Mutations at the interface of an antibody Fv with a DUF4913 protein

A tryptophan cradled by the antibody's heavy chain marked the binding site on the target, a DUF4913 domain-containing protein from Streptomycetaceae. All structures and binding outcomes were computed, and none came from measurement.

Target sequence: MSAGHGEGPTLDERVRRWEWFVSEVEEGFDTTWVWEYDQDIRCRDWLHDAWPILTERIRAHYQGELDALDDRFLAATAPIRPHGAGAVANPERWWRHRYPQRVSGTRREDHLPPTWSPTPAYVEL

Starting Fv: VH: QVQLQQSGPRLVRPSQTLSLTCAISGDSISAEYVYWSWIRQSPSRGLEWLGRTYFANGWINDYAVSVKSRITVNPDTSRNQFTLQLNSVTPEDTALYYCAREEFGTDDTDEVKFYWGQGTLVTVSS VL: QSALTQPASVSGSPGQSITISCTGTSSDVRLMFNLSWYQQHPDKAPKVLLYEVDERRSGVSSRFSGSKSGNTASLTISGLQAEDQADYHCSSRGSAGTYVFGGGTKLTVL

Structure prediction before any mutation:
Amino acid sequence: MSAGHGEGPTLDERVRRWEWFVSEVEEGFDTTWVWEYDQDIRCRDWLHDAWPILTERIRAHYQGELDALDDRFLAATAPIRPHGAGAVANPERWWRHRYPQRVSGTRREDHLPPTWSPTPAYVEL
Amino acid sequence: QVQLQQSGPRLVRPSQTLSLTCAISGDSISAEYVYWSWIRQSPSRGLEWLGRTYFANGWINDYAVSVKSRITVNPDTSRNQFTLQLNSVTPEDTALYYCAREEFGTDDTDEVKFYWGQGTLVTVSS
Amino acid sequence: QSALTQPASVSGSPGQSITISCTGTSSDVRLMFNLSWYQQHPDKAPKVLLYEVDERRSGVSSRFSGSKSGNTASLTISGLQAEDQADYHCSSRGSAGTYVFGGGTKLTVL
């Protein structure tokens, strides 16, 4: 029915999507999809937005898993450095300011986002 | 409002090259974070994505594995259009061909914008 | 052969709910990550109804909903109406930078 915030099956589905994305980044993010990266991490935005409206029981159930996935993502990524005049926009959405350390596929280095600097290591999968 | 106008021959003989053009109005082909794609539809194969061209830190093309050896999709910035070229066609390439525009690479959470041309039926026959 | 399998046809009566399935043919879990549903009336281009499995495009009736379980995504149409008679297609990202479509499902409203 509704995909609204706070629904158990919907919440679990978003945690599974984040888990998958974290795994893809750990293994070597496929550069074929580099320009969809920002869309792919929207599941983590959803989790952030939902967190304050969950019951304490639901938060307690998922908190350990989410923390572990976030730690894995931090370990597999590097910070995107701000350019020009600004502080980091939306610092509470820290996942948006990270890029993969390891990438796969045949996309040339100059066809990656310029903010992914230094260039990720290319790996074979 | 974005519109996609398709043109090209509707009958092509086997072994020849199928060429179609998609003219864009209401947007620029050089727009950042926009895919310009070709999709076809036939009774036997249903909908099939063929390939795309787009501008993201340079021009990039991606092609479906099934046609990769025969396909070229080219942007034409001077005419604000893009083309499909499919070489060495057979009757299995008979289909309704669509061009399409899809936005990507935004952090908008709720809306994906798609525009499709009206389709061009291409028959491959001797 | 498509990596996404749909039933060829489904039918229902006005007011009923129907479900159209879209099943991945491999353990490629990415297929269920960014799955979209399209509606196509005769002689018209497809239009997107849902994206990312369960997100409705702006302006699409809440009678259309999406879900997934394991390697199968579902489009559910509640309160079936005559104008829902159409072909329905699922699509997703495929391997090696490609997109895939299911074979399509013809919905008949009886």

Numbering ran sequentially along each chain, not by an antibody scheme; binder residues are labelled heavy or light. The cradled tryptophan, target Trp35, lay against CDR-H2 and CDR-H3, while the light chain covered target Trp20 and Trp33. Salt bridges linked the Fv to both acidic and basic target residues. Each mutant was compared with the parent sequence, the best design up to that point.

Changing heavy alanine 56 to valine and light asparagine 34 to serine left the modelled interface about as good as before. Valine packed against target Trp35 as alanine had, and serine gave up a marginal contact with target Asp40. Neither mutation was kept.

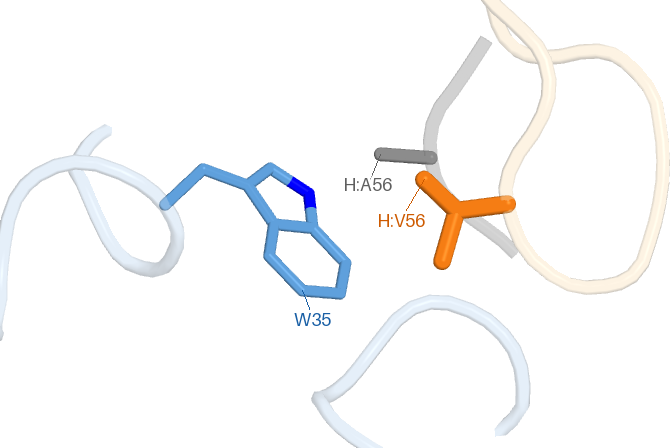
Heavy alanine 56 to valine beside target Trp35, with the old side chain gray, the new one orange and the target blue. Each close-up shows one of several predicted models, with close polar atoms joined by dashes; the discussion ignores those that don't recur across predictions.

Mutating heavy tyrosine 33 to arginine was predicted to stabilize the complex. Neither side chain held a steady target contact, so the gain had no direct explanation. Elsewhere, light Phe33 gained packing against target Arg16, while light Tyr99 lost its hydrogen bond to target Glu36. This mutant became the parent sequence.

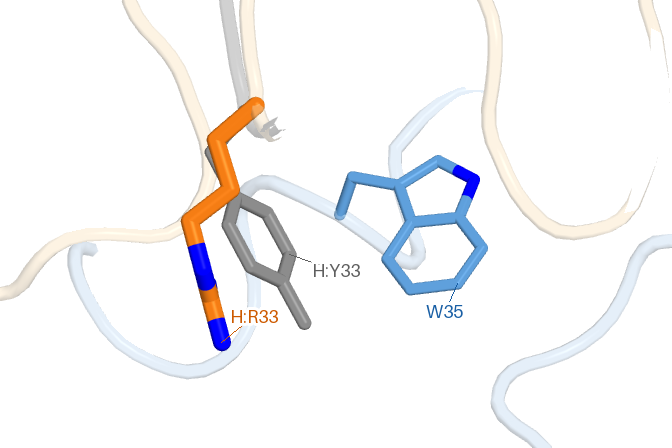
Heavy tyrosine 33 to arginine, with target Trp35.

Replacing light glycine 94 with alanine made no appreciable difference to predicted stability. Both residues only grazed target Trp33, so the added methyl group apparently offered little, and glycine stayed.

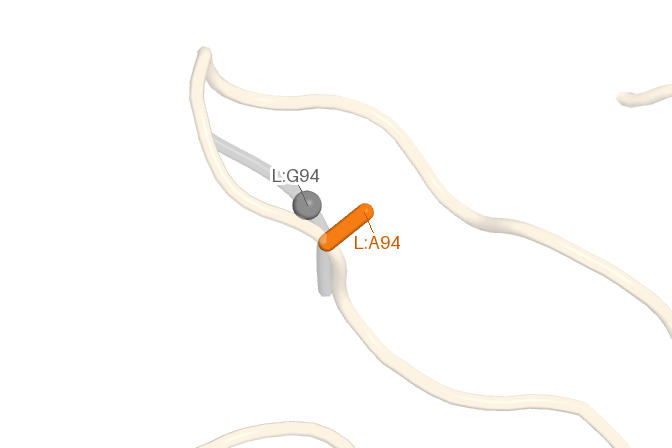
Light glycine 94 to alanine, with no target residue near enough to draw.

With heavy tyrosine 35 to isoleucine and light glycine 97 to serine, the modelled interface held level. Isoleucine lost the tyrosine's hydrogen bond and packing with target Glu36, whereas serine gained both with target Thr32. Loss and gain may have cancelled, and the parent sequence was retained.

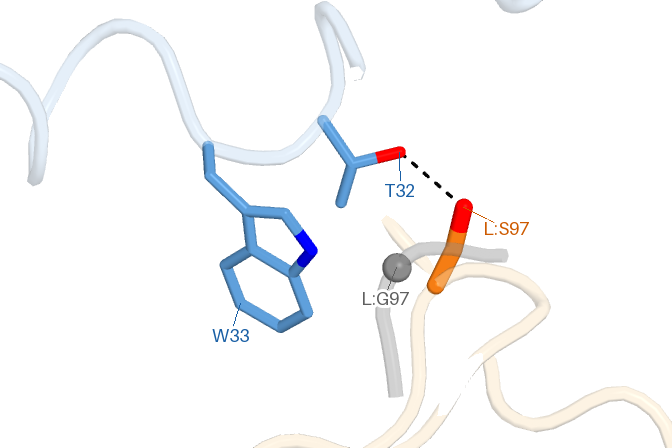
Light glycine 97 to serine, with target Thr32 and Trp33.

Heavy asparagine 57 to tyrosine was predicted to destabilize the complex. The asparagine had hydrogen-bonded to the backbone of target Asp110; the ring instead packed against target Trp35 and Pro114. A compact amide seemed to suit this loop's backbone better than aromatic bulk.

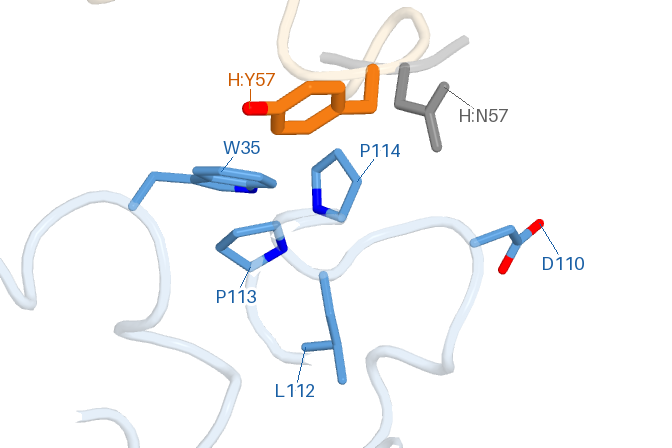
Heavy asparagine 57 to tyrosine, with target Trp35, Asp110, Leu112 and Pro114.

When light phenylalanine 33 was changed to lysine, the modelled interface deteriorated. Phenylalanine had rested against target Arg16, Arg17 and Trp20, with its backbone hydrogen-bonded to Arg17. Lysine kept the tryptophan contact and formed a salt bridge with target Asp40, but left both arginines, which probably accommodated a neutral ring more readily than another positive charge.

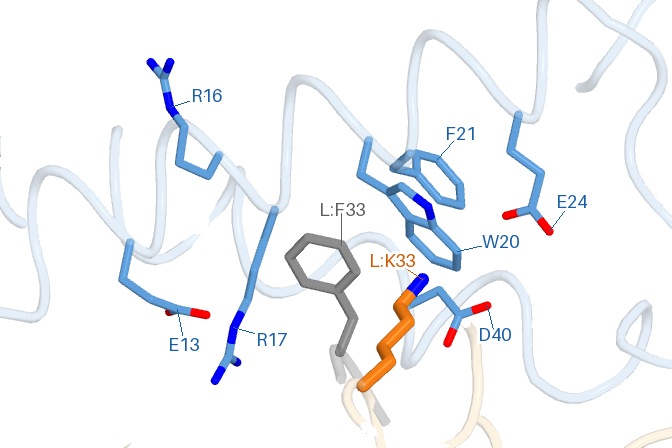
Light phenylalanine 33 to lysine, with target Arg16, Arg17, Trp20 and Asp40.

Combining heavy isoleucine 60 to threonine with light phenylalanine 33 to tryptophan was predicted to destabilize the complex. Tryptophan preserved the phenylalanine's contacts, but threonine scarcely reached target His111, where isoleucine had packed. Light Lys68 also lost its packing against target Glu13. Either the smaller threonine or the bulkier ring could have been responsible.

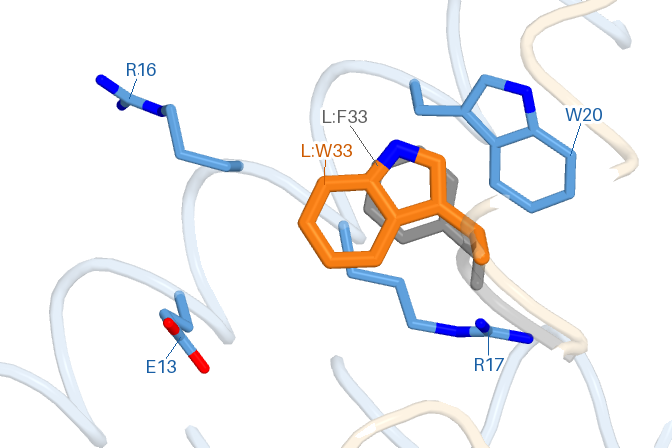
Light phenylalanine 33 to tryptophan, with target Glu13, Arg16, Arg17 and Trp20.

In the mutant carrying heavy aspartate 108 to threonine and light tyrosine 99 to alanine, the modelled interface deteriorated sharply. Threonine made a backbone hydrogen bond to target Arg42, which aspartate had only brushed. Alanine lost the tyrosine's packing against target Trp33. Uncovering that tryptophan was a plausible cause, although the mutations were not tested separately.

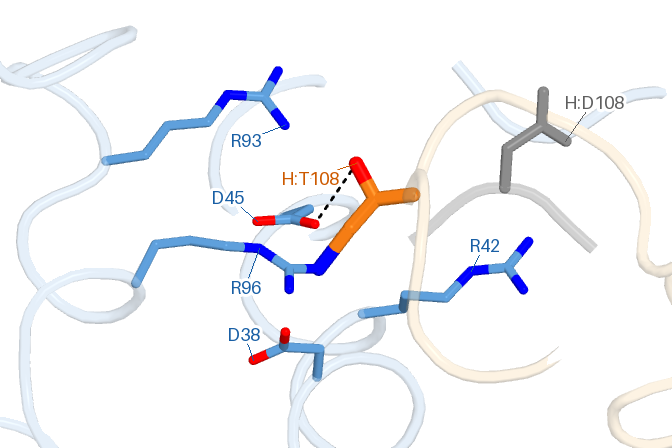
Heavy aspartate 108 to threonine, with the old binder laid onto the new pose near target Asp38, Arg42 and Arg96.

Light phenylalanine 33 to leucine, together with light arginine 56 to tyrosine, was predicted to destabilize the complex. Leucine retained the contacts with target Arg17 and Trp20 but not Arg16. The new tyrosine reached target His5 from a position that had lacked a steady partner. Leucine may have fitted less well than a flat ring, but its effect was not isolated.

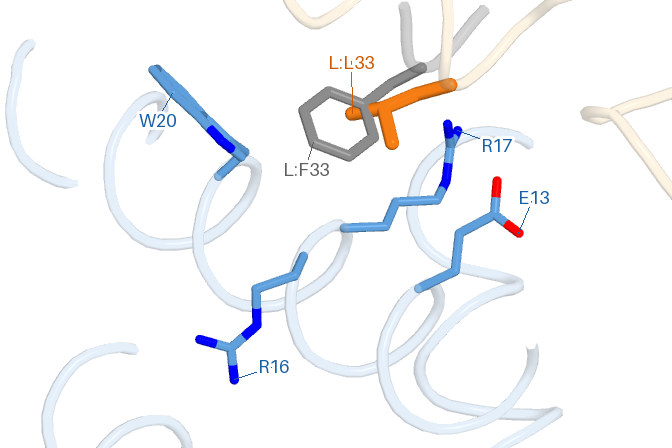
Light phenylalanine 33 to leucine, with target Glu13, Arg16, Arg17 and Trp20.

Changing light arginine 93 to valine was predicted to destabilize the complex severely. Arginine had packed against target Trp33 and Glu36 and formed a salt bridge with target Asp40. The mutant could not be placed reliably on the target, so its contacts were unknown. A short, neutral side chain presumably lacked the reach and charge for this acidic patch.

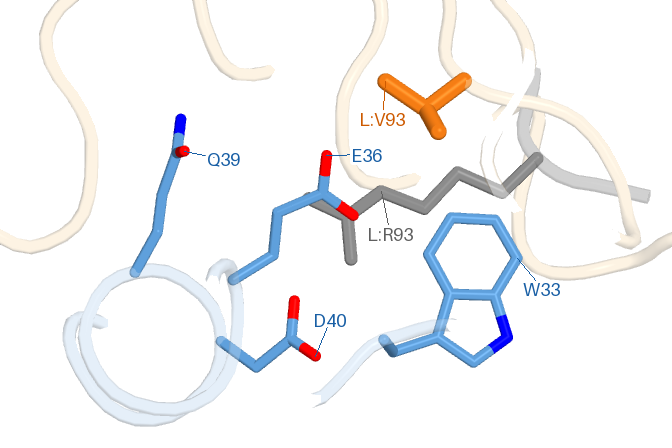
Light arginine 93 to valine, with target Trp33, Glu36, Gln39 and Asp40.

On mutation of heavy isoleucine 60 to asparagine, the modelled interface deteriorated. A hydrogen bond to target His111 replaced the packing against it, and added contacts from heavy Asn57 did not compensate. This suggested that nonpolar contact with the histidine was worth more than a polar bond made at the cost of shedding water.

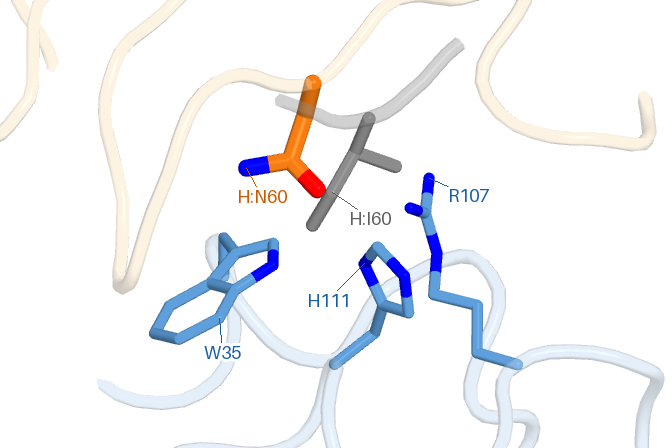
Heavy isoleucine 60 to asparagine, with target Trp35, Arg107 and His111.

The pairing of heavy isoleucine 60 to valine with light phenylalanine 33 to isoleucine was predicted to destabilize the complex. Valine still packed against target His111, whereas light Ile33 kept only target Trp20, losing the arginine packing and the backbone hydrogen bond. The contacts pointed to the light mutation without excluding the heavy one.

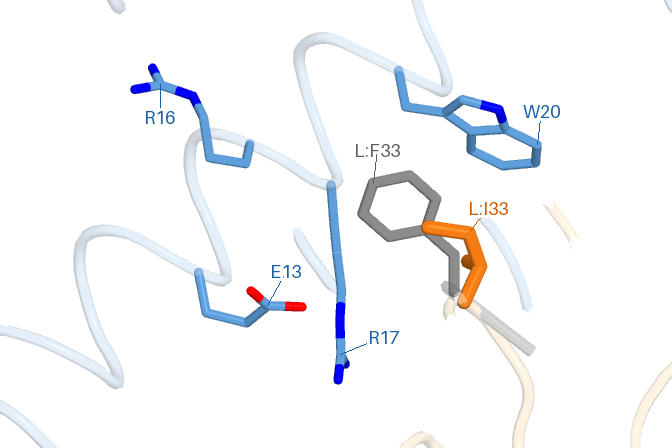
Light phenylalanine 33 to isoleucine, with target Glu13, Arg16, Arg17 and Trp20.

With heavy tyrosine 35 to lysine and light phenylalanine 33 to tyrosine, the modelled interface improved. Lysine still packed against target Glu36 and exchanged a hydrogen bond for a salt bridge, and heavy Arg52 also paired with that glutamate. Light Tyr33 kept the contacts with target Arg17 and Trp20, though not Arg16. Better charge pairing alongside a preserved ring could explain the gain, but neither mutation could be credited alone. Both entered the parent sequence.

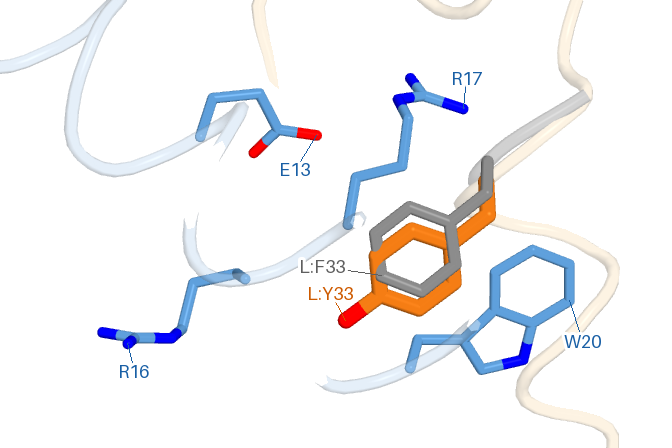
Light phenylalanine 33 to tyrosine, with target Glu13, Arg16, Arg17 and Trp20.

Heavy threonine 106 to serine, combined with light arginine 93 to serine, was predicted to destabilize the complex greatly. Heavy Ser106 lost the packing against target Asp38, and light Ser93 retained target Trp33 but neither Glu36 nor the Asp40 salt bridge. The pose shifted, and CDR-H2 lost contacts with target Arg107 and His111. Given the earlier valine mutant, removal of the arginine was the likelier cause.

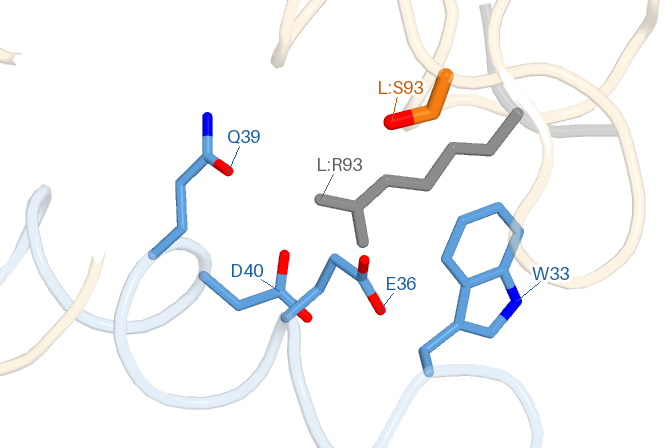
Light arginine 93 to serine, with target Trp33, Glu36, Gln39 and Asp40.

Light valine 29 to serine left predicted stability essentially unchanged. Valine had only skimmed target Trp20 in the parent sequence, so the serine's lack of contact apparently cost little. The mutation was not adopted.

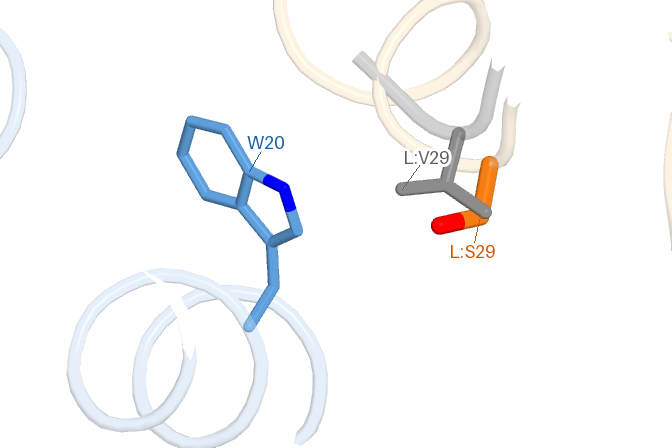
Light valine 29 to serine, with target Trp20.

After heavy aspartate 110 was changed to glutamate, the modelled interface was neither clearly better nor worse. The longer side chain carried the same charge and remained in glancing contact with target Arg42, and the parent sequence stood.

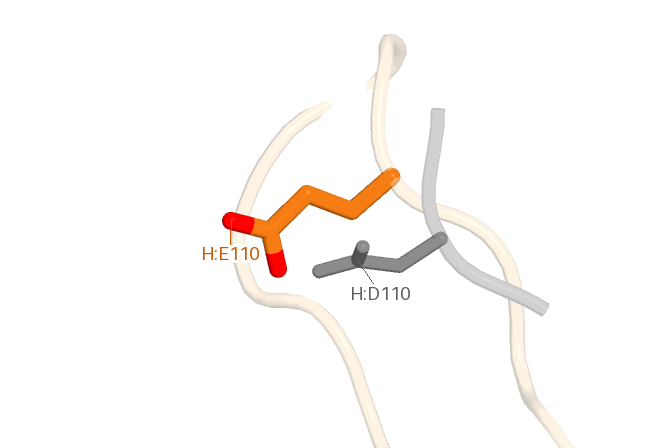
Heavy aspartate 110 to glutamate, with no target residue near enough to draw.

The best design thus carried heavy tyrosine 33 to arginine, heavy tyrosine 35 to lysine and light phenylalanine 33 to tyrosine. Its modelled interface was far better than the starting one and was predicted with moderate confidence.

Final Fv: VH: QVQLQQSGPRLVRPSQTLSLTCAISGDSISAERVKWSWIRQSPSRGLEWLGRTYFANGWINDYAVSVKSRITVNPDTSRNQFTLQLNSVTPEDTALYYCAREEFGTDDTDEVKFYWGQGTLVTVSS VL: QSALTQPASVSGSPGQSITISCTGTSSDVRLMYNLSWYQQHPDKAPKVLLYEVDERRSGVSSRFSGSKSGNTASLTISGLQAEDQADYHCSSRGSAGTYVFGGGTKLTVL

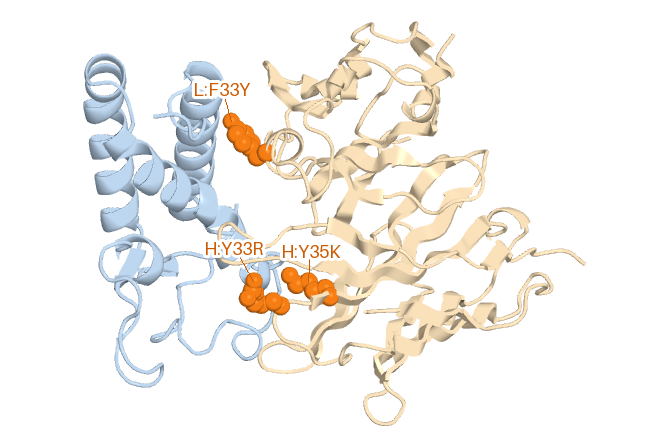
The whole final complex, with the target pale blue, the binder pale orange and side chains that differ from the start as orange spheres.

Overall, the predictions favored long, positive side chains facing target Glu36 and Asp40: most clearly light Arg93, accompanied by heavy Lys35 and Arg52. They also favored rings against the target's tryptophans, with phenylalanine or tyrosine at light 33 beside target Trp20 and Arg17, and probably light Tyr99 against target Trp33. Near target Trp35 and the loop around target His111, they preferred a small amide at heavy 57 and a nonpolar isoleucine at heavy 60. Arginine was favored at heavy 33 for reasons the contacts did not reveal. The changes they disfavored were shortening light Arg93, removing the ring at light 33 or probably light 99, placing a bulky ring at heavy 57, and making heavy 60 polar.